# An antibody Fv against a DUF4160 protein from Anaerovibrio

The target was a DUF4160 domain-containing protein from Anaerovibrio: MPTVIKLGAYTIFIWTNDHEPVHVHVCKGSPHENATKIMVPADGSPYVEHNKDKIPNKDMKTILRWIAQNKGRIYLMWYRIHQD

The starting binder was an antibody Fv: VH: EVKLHQSGAELVNPGASVKISCKAPGYISTIYVMEWVKQRPGHGLEWIGEILVQYGITNYNEKFKDKATFTADTSSNTAYMQLSSLTSDDSAVYYCAKNINGYWGQGTTVTVSS VL: DIELTQSPSSMYASLGERVTITCKASQDVYGLLNWFQQKPGKSPKTLIYHATNLKDGVPSRFSGSGSGQDYSLIISSLEFEDMGIYYCLQQQIEQFTFGGGTKLELK

The two are predicted to dock like this:
């Protein structure tokens, strides 16, 4: 099961069987395979890899800002999950 | 088998500070989270917080936010926890652990004189 | 914070007996629950991580089960070396918490 952060109507999550580069997925409701994918580089702003869940531009802007402000939390979550 | 090595026991006066080290053996650097845990008799285990060693990113238990400070030196594979403004309640065994589910250090006993 | 209530707080058991220790969370922890063993004078040692995964080198007589708020550690056939204190830990929220511990003693 992925690690989950709720942000309003959205769920931000990390799959346990994923790999670098560090990224998160975003959807409404429960985690699923076609959730929007956002890359979270250590040196730079988060950016959308794909938006298969068709998150509206207004909401996407809010989500990207939150991710940028919470990179530390996301990196802790990532490396906690993807280690023994 | 990897073991973490912690610095030795400390006997300190109230109001002082102590810095506990936790060294992983030197080999290929791996990005990991170091966890810190407190154990007092009758209080079981308490999670103090964690540091993502490569990036220096920390997350503290709110109870310990004004007590503990984490740092790390990636070149020596050593993590540190500083405990400040020591009181008798800080007398405990302190452990480090790699990713909590990995290997644990042997523990460092801190005794604050009353 | 998520509170973890372990049951029992202490118990006696005989060699070869099946032992079950439980950990109840105050809210759903989504399987992010770990089990540790601590023997006197020693560091804690991970037995089970993420509810059901046996740590490498841990004897197969140990297993974990559960979901949601309710989790169990099971020792299928107790051995003398299994005496000690057992702790659960949740990692669902950033404020990780341990259970109060279960002391397991030989009958």
């Amino acid at each position: 099961m992925p690690t989950v952060i709720k942000l309003g109507a959205y769920t931000i999550f990390i799959w346990t069987n994923d790999h670098e580069p560090v990224h998160v997925h975003v959807c409404k409701g429960s985690p699923h395979e076609n959730a929007t994918k956002i890359m979270v580089p250590a040196d730079g702003s988060p950016y959308v890899e794909h938006n298969k869940d068709k998150i509206p531009n207004k909401d996407m802007k809010t989500i990207l800002r939150w991710i940028a402000q919470n990179k530390g939390r996301i990196y802790l979550m990532w490396y906690r999950i993807h280690q023994d | 088998e990897v073991k973490l090595h912690q610095s030795g026991a400390e006997l300190v006066n109230p109001g002082a500070s102590v810095k506990i080290s936790c060294k992983a053996p030197g080999y290929i650097s791996t990005i990991y989270v170091m966890e810190w845990v407190k154990q007092r008799p009758g209080h079981g285990l308490e999670w103090i917080g964690e540091i993502l060693v490569q990036y220096g990113i920390t997350n503290y238990n709110e109870k310990f936010k004004d007590k503990a400070t984490f740092t790390a030196d990636t070149s020596s594979n050593t993590a540190y926890m500083q405990l400040s403004s020591l009181t008798s309640d800080d007398s405990a065994v302190y452990y480090c652990a790699k990713n909590i589910n990995g290997y644990w250090g042997q523990g460092t006993t801190v005794t604050v004189s009353s | 914070d998520i509170e973890l209530t372990q049951s029992p707080s202490s118990m006696y058991a005989s060699l070869g007996e099946r032992v079950t220790i439980t950990c109840k969370a105050s809210q759903d922890v989504y399987g992010l629950l770990n089990w540790f063993q601590q023997k006197p004078g020693k560091s804690p040692k991970t037995l089970i991580y993420h509810a059901t995964n046996l740590k490498d080198g841990v004897p197969s007589r140990f297993s974990g089960s559960g979901s949601g708020q309710d989790y169990s550690l099971i020792i299928s056939s107790l051995e003398f070396e299994d005496m000690g204190i057992y702790y659960c830990l949740q990692q669902q929220i950033e404020q990780f918490t341990f259970g109060g511990g279960t002391k397991l003693e030989l009958k």

Binder residues are marked heavy or light and numbered sequentially along each chain; all others belong to the target. Every structure and binding effect here was predicted by computation, and none was measured.

The site centred on a target helix. Heavy Ile31, Val33, Leu52, Tyr55 and Ile57 covered a largely nonpolar patch formed by target Gly72, Tyr75, Leu76 and Tyr79. Salt bridges joined heavy Glu50 to target Arg80 and light Glu94 to target Arg73, while heavy Asn99 lay against target Gln83, just beyond the helix.

## The helix face and target Gln83

The first mutant had alanine in place of heavy Leu52, which had rested against target Tyr75, Leu76 and Tyr79. Set against the starting design, it was predicted to be a far weaker binder. Alanine only grazed target Gly72 and Leu76, the binder shifted, and heavy Ile57 lost target Leu76. The leucine's bulk probably seated the whole loop on the helix.

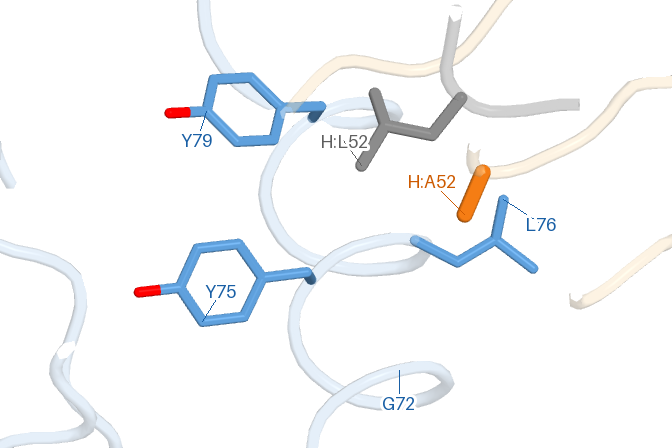
Alanine (orange) in place of heavy Leu52 (gray), with target Gly72, Tyr75, Leu76 and Tyr79 in blue. Only one of the repeated predictions is pictured each time, with dashes for its possible hydrogen bonds; only those that persist from model to model count as bonds in the text.

The next combined arginine in place of heavy Tyr55 with tyrosine in place of light Phe96. The old rings had touched target Tyr75 and Arg80, respectively. Modelled binding was about as strong as at the start. Both contacts survived, light Tyr96 added a hydrogen bond to target Arg80, and the light chain reached target Pro2, Thr3 and Thr16, all without evident benefit.

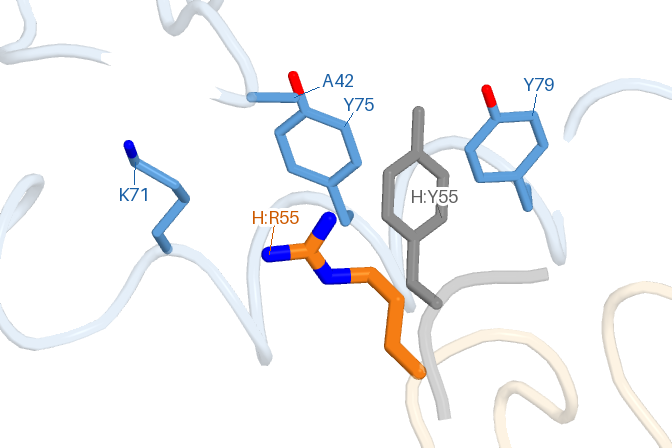
Arginine in place of heavy Tyr55, with target Ala42, Lys71, Tyr75 and Tyr79.

Aspartate in place of heavy Asn99 altered the amide lying against target Gln83. In the prediction, this mutant underperformed the starting design by a wide margin. It could not be placed reliably on the target, so its contacts were unknown. Because the two side chains have similar shapes, the added negative charge was the likely cause.

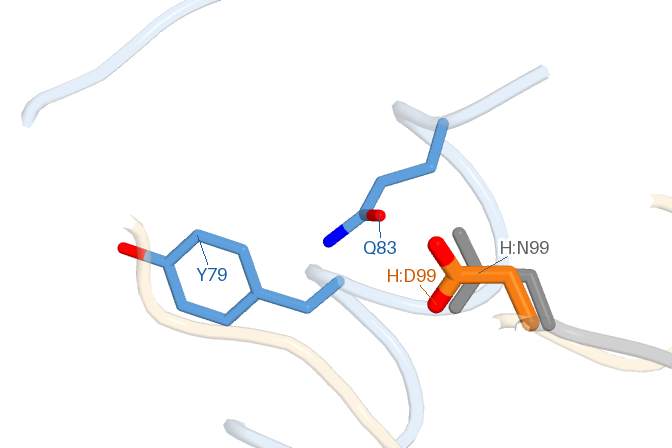
Aspartate in place of heavy Asn99, overlaid on the earlier design's pose, with target Tyr79 and Gln83.

Isoleucine in place of heavy Tyr55 exchanged the ring that met target Tyr75 for a branched side chain. The computed outcome, relative to the start, was a loss. Isoleucine scarcely reached that tyrosine, and heavy Leu52 came away from target Leu76. Hydrophobicity alone apparently did not suffice here.

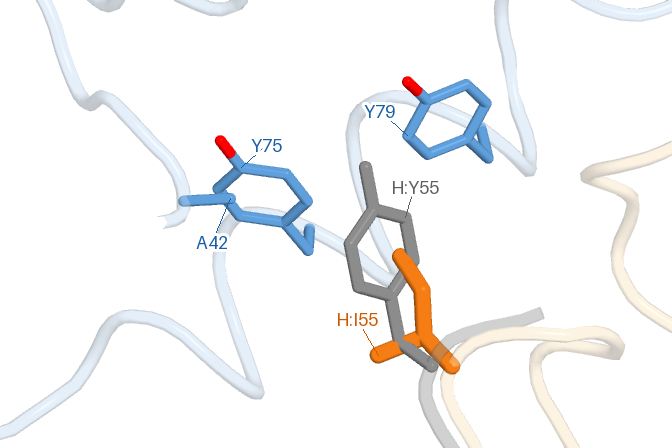
Isoleucine in place of heavy Tyr55, with target Ala42, Tyr75 and Tyr79.

Leucine in place of heavy Tyr32 came together with valine in place of heavy Ile57. The tyrosine had brushed target Gln83, and the isoleucine had covered target Gly72 and Leu76. Predicted affinity came out about even with the start. Both replacements kept those contacts, valine plausibly because it branches as isoleucine does. Elsewhere, contacts formed with target Gln83 and Pro2, perhaps offsetting the separation of heavy Tyr55 from target Tyr75.

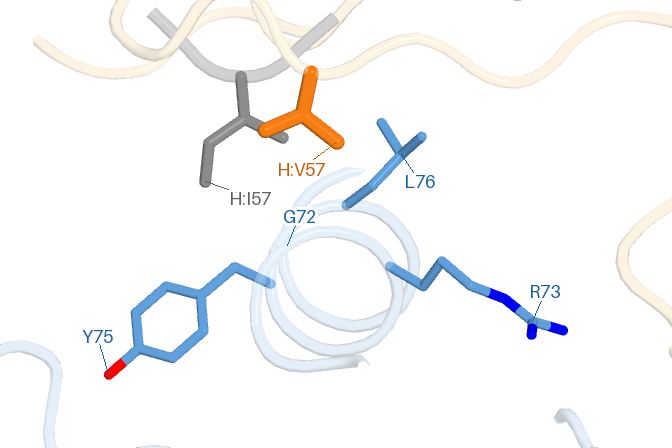
Valine in place of heavy Ile57, with target Gly72, Arg73, Tyr75 and Leu76.

Glutamate in place of heavy Leu52 put a charge where leucine had met target Tyr75, Leu76 and Tyr79. This mutant was modelled as a weaker binder than the starting design. Glutamate kept the first two partners but missed target Tyr79, and heavy Ile57 lost target Leu76, although some contacts formed elsewhere. Its methylene groups probably filled space that alanine had left empty, while its carboxylate suited the nonpolar patch poorly.

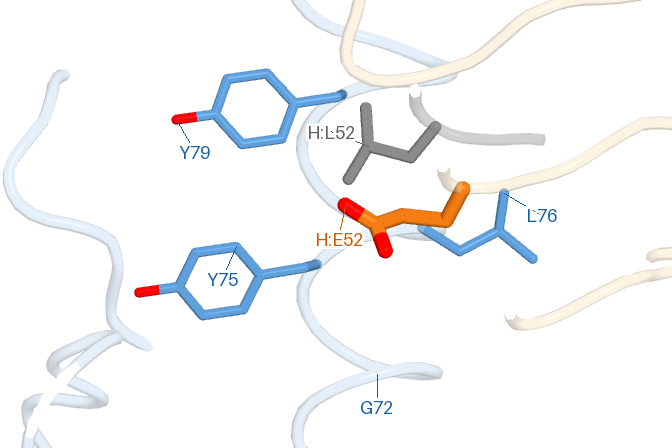
Glutamate in place of heavy Leu52, with target Gly72, Tyr75, Leu76 and Tyr79.

Another mutant had leucine in place of heavy Ile57 and glycine in place of heavy Thr58. The isoleucine had spanned target Gly72 and Leu76, and the threonine had grazed the latter. Computed binding was weaker than at the start. Leucine retained only target Gly72, and glycine made no lasting contact. Altered branching or a looser backbone could have been responsible, but the edits were not tried separately.

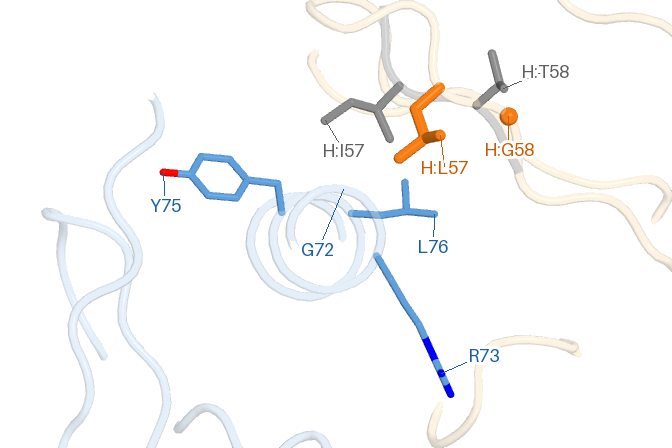
Leucine and glycine in place of heavy Ile57 and Thr58, with target Gly72, Arg73, Tyr75 and Leu76.

## The target's N-terminus and the helix margins

Phenylalanine in place of light Leu32 enlarged a residue that had just reached target Thr3. This mutant roughly matched the starting design in predicted binding. The ring settled against target Pro2 and Thr3, which suggested that covering this edge was worth little.

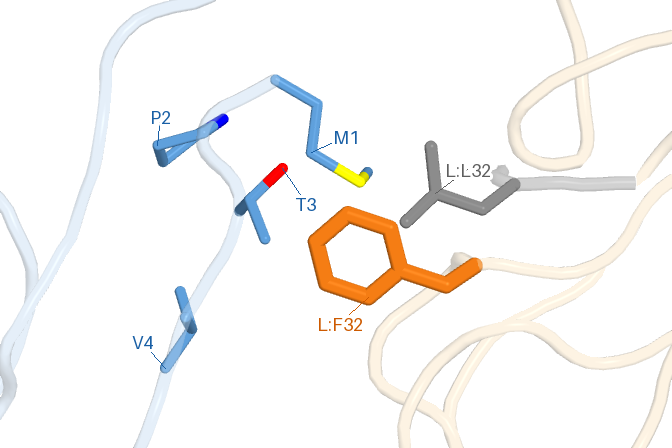
Phenylalanine in place of light Leu32, with target Met1, Pro2, Thr3 and Val4.

Arginine in place of heavy Tyr55, the neighbour of target Tyr75, was then tried alone. Against the start, the modelled outcome was a wash. Arginine preserved the contact, probably because its length and flat guanidinium group could stand in for a ring as the shorter isoleucine could not.

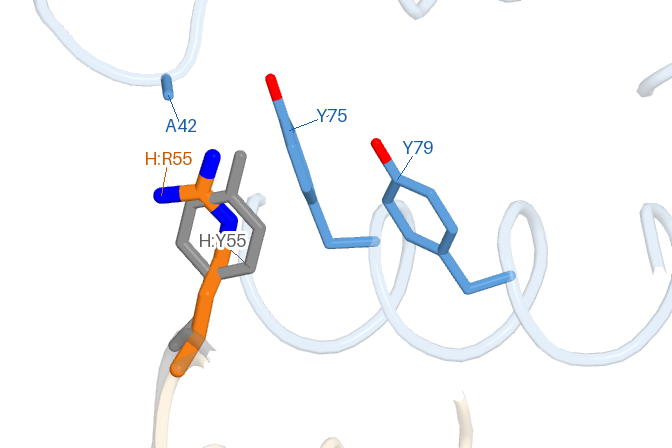
Arginine in place of heavy Tyr55, with target Ala42, Tyr75 and Tyr79.

Asparagine in place of light Glu94 removed the charge paired with target Arg73. Expected affinity came out roughly level with the start. Asparagine still leaned on the arginine without a salt bridge, so that ion pair seemed to contribute little.

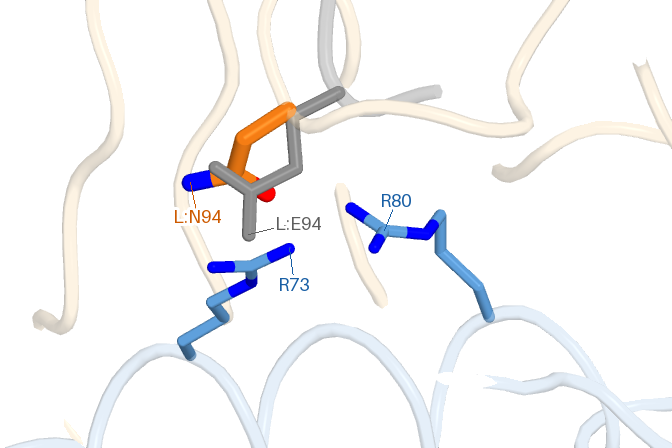
Asparagine in place of light Glu94, with target Arg73 and Arg80.

Valine in place of heavy Ile31 was paired with aspartate in place of heavy Asn99. The isoleucine had touched target Tyr79 and made a backbone hydrogen bond to target Gln83, which the asparagine also contacted. The mutant was a far weaker predicted binder than the starting design, still the best design so far. Again no dependable pose emerged. Aspartate had done similar harm alone, so the valine could not be judged.

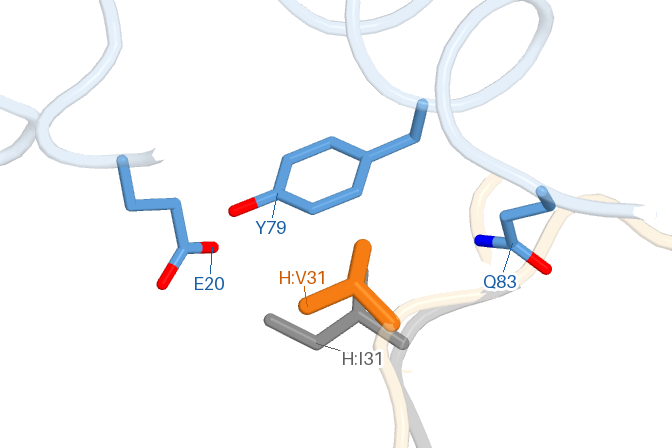
Valine in place of heavy Ile31, overlaid on the earlier design's pose, with target Glu20, Tyr79 and Gln83.

## The light-chain loops

Proline in place of light Leu32 revisited the glancing contact with target Thr3. Modelled binding was stronger than at the start, and this mutant became the best design so far. Proline had no steady partner on the target, though heavy Tyr55 now reached target Tyr79. Since phenylalanine had added contact here to no effect, proline may have acted indirectly, by restricting the loop's shape.

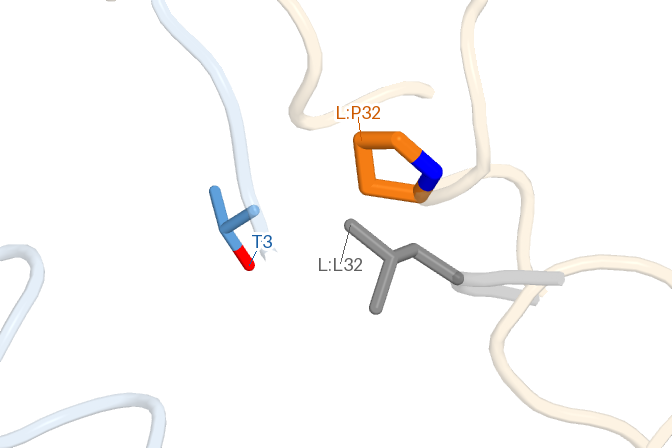
Proline in place of light Leu32, with target Thr3.

On that background came tyrosine in place of light Ile93, which had made no sustained contact with the target. The mutant outperformed the best design so far in predicted binding, and the edit was kept alongside the proline. Tyrosine made no sustained contact either, so the contacts did not explain the gain.

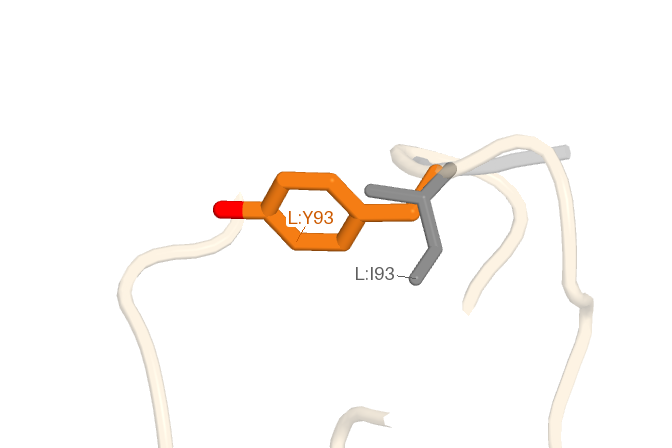
Tyrosine in place of light Ile93, with no target residue near enough to be drawn.

## The helix arginines and the target's two ends

The next mutant had serine in place of heavy Asn101, which had lacked a steady target partner, and asparagine in place of light Glu94, which had rested on target Arg73. Compared with the best design so far, the computed outcome was a draw, and neither edit was kept. Serine hydrogen-bonded to target Gln83 and Asp84, and light Asn94 stayed against target Arg73. Heavy Asn99 lost target Gln83, so one interaction may simply have replaced another.

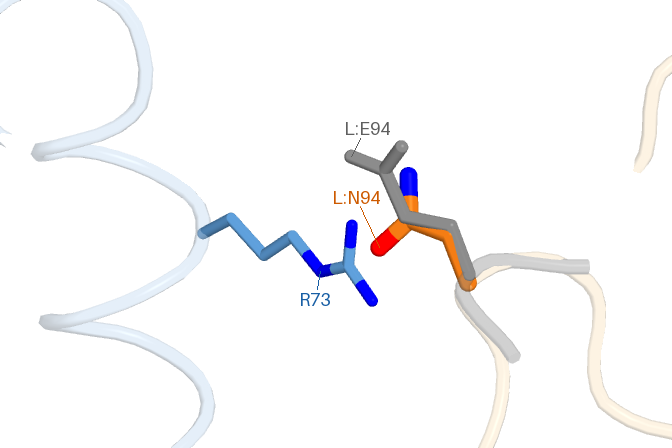
Asparagine in place of light Glu94, with target Arg73.

Proline in place of heavy Glu35 changed a residue that by now formed a salt bridge with target Arg80. Predicted affinity came out behind that of the best design so far. Proline had no stable target contact, and target Tyr79 passed from heavy Ile31 to heavy Tyr32. Either the missing charge or proline's constraint on the backbone could have accounted for the loss.

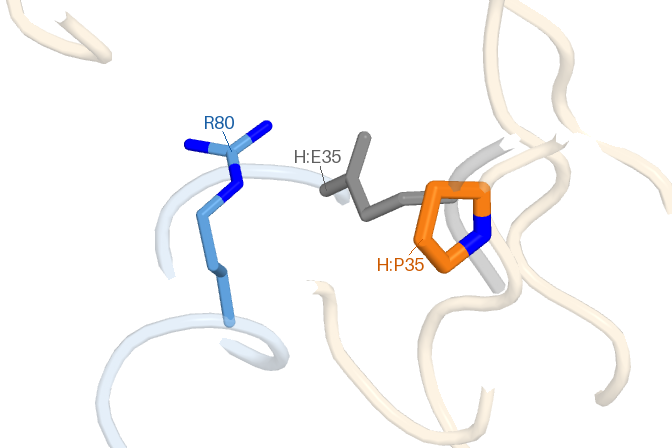
Proline in place of heavy Glu35, with target Arg80.

Tyrosine in place of heavy Ile31, which had lain against target Tyr79, was combined with serine in place of the unengaged heavy Asn101. This mutant was predicted to be a stronger binder than the best design so far, and both edits were carried forward. The new ring met target Tyr79, and serine again hydrogen-bonded to target Gln83 and Asp84. Heavy Ile100 gained target Arg80, heavy Lys98 replaced heavy Asn99 against target Gln83, and heavy Tyr55 traded target Tyr79 for target Ala42. Aromatic packing and the hydrogen bonds may both have helped, but neither edit was tested alone.

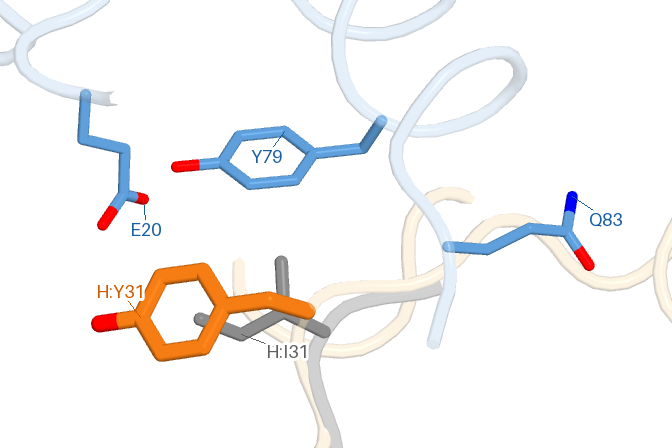
Tyrosine in place of heavy Ile31, with target Glu20, Tyr79 and Gln83.

Leucine in place of light Gly31 added a side chain where there had been no regular target contact. Computed binding was weaker than in the best design so far, and glycine stayed. Leucine reached target Thr3 and heavy Asn99 regained target Gln83 from heavy Lys98, but heavy Glu35 and Ile100 both lost target Arg80. Contact at the edge apparently came at the expense of the centre.

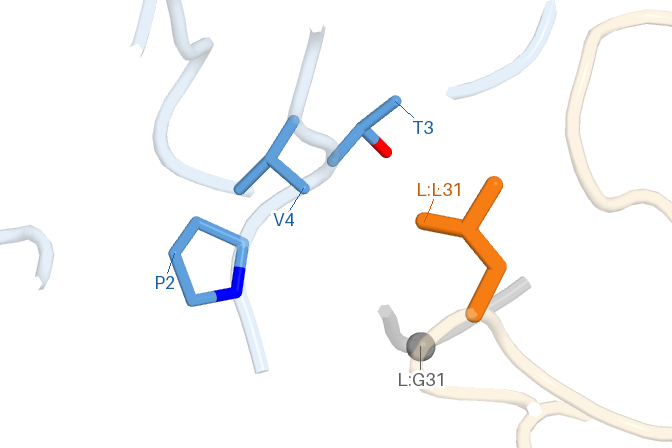
Leucine in place of light Gly31, with target Pro2, Thr3 and Val4.

## The whole interface

The best design overall carried light Pro32 and Tyr93 with heavy Tyr31 and Ser101, and was predicted to bind far better than the start, with a confidently modelled interface: VH: EVKLHQSGAELVNPGASVKISCKAPGYISTYYVMEWVKQRPGHGLEWIGEILVQYGITNYNEKFKDKATFTADTSSNTAYMQLSSLTSDDSAVYYCAKNISGYWGQGTTVTVSS VL: DIELTQSPSSMYASLGERVTITCKASQDVYGPLNWFQQKPGKSPKTLIYHATNLKDGVPSRFSGSGSGQDYSLIISSLEFEDMGIYYCLQQQYEQFTFGGGTKLELK

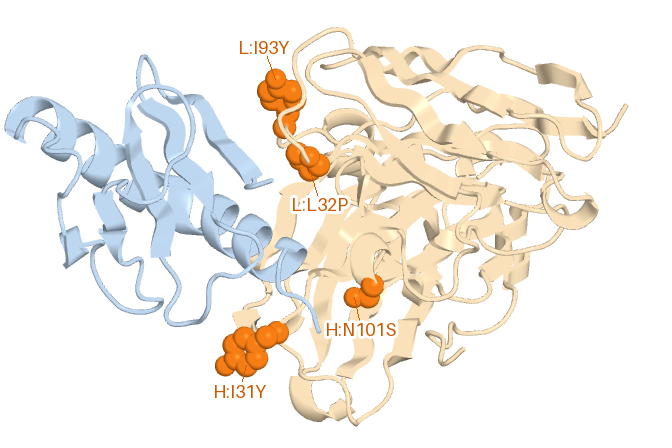
The final complex, with the target pale blue, the binder pale orange and side chains that differ from the start as orange spheres.

The predictions favored close nonpolar cover of target Gly72, Tyr75, Leu76 and Tyr79. That meant leucine at heavy 52, a long, flat-ended tyrosine or arginine at heavy 55, and probably a beta-branched residue at heavy 57. Target Arg80 was paired with heavy Glu35 and Glu50 in the best design, whereas the salt bridge to target Arg73 appeared dispensable. Tyrosine at heavy 31 and serine at heavy 101 were favored together, the first against target Tyr79 and the second bonding to target Gln83 and Asp84. Light Pro32 and Tyr93 helped without steadily touching the target.

The predictions disfavored aspartate at heavy 99 and alanine at heavy 52 most strongly, followed by glutamate at heavy 52, isoleucine at heavy 55, proline at heavy 35, and leucine with glycine at heavy 57 and 58. Added bulk facing the target's N-terminus brought no predicted gain at light 32 and a loss at light 31.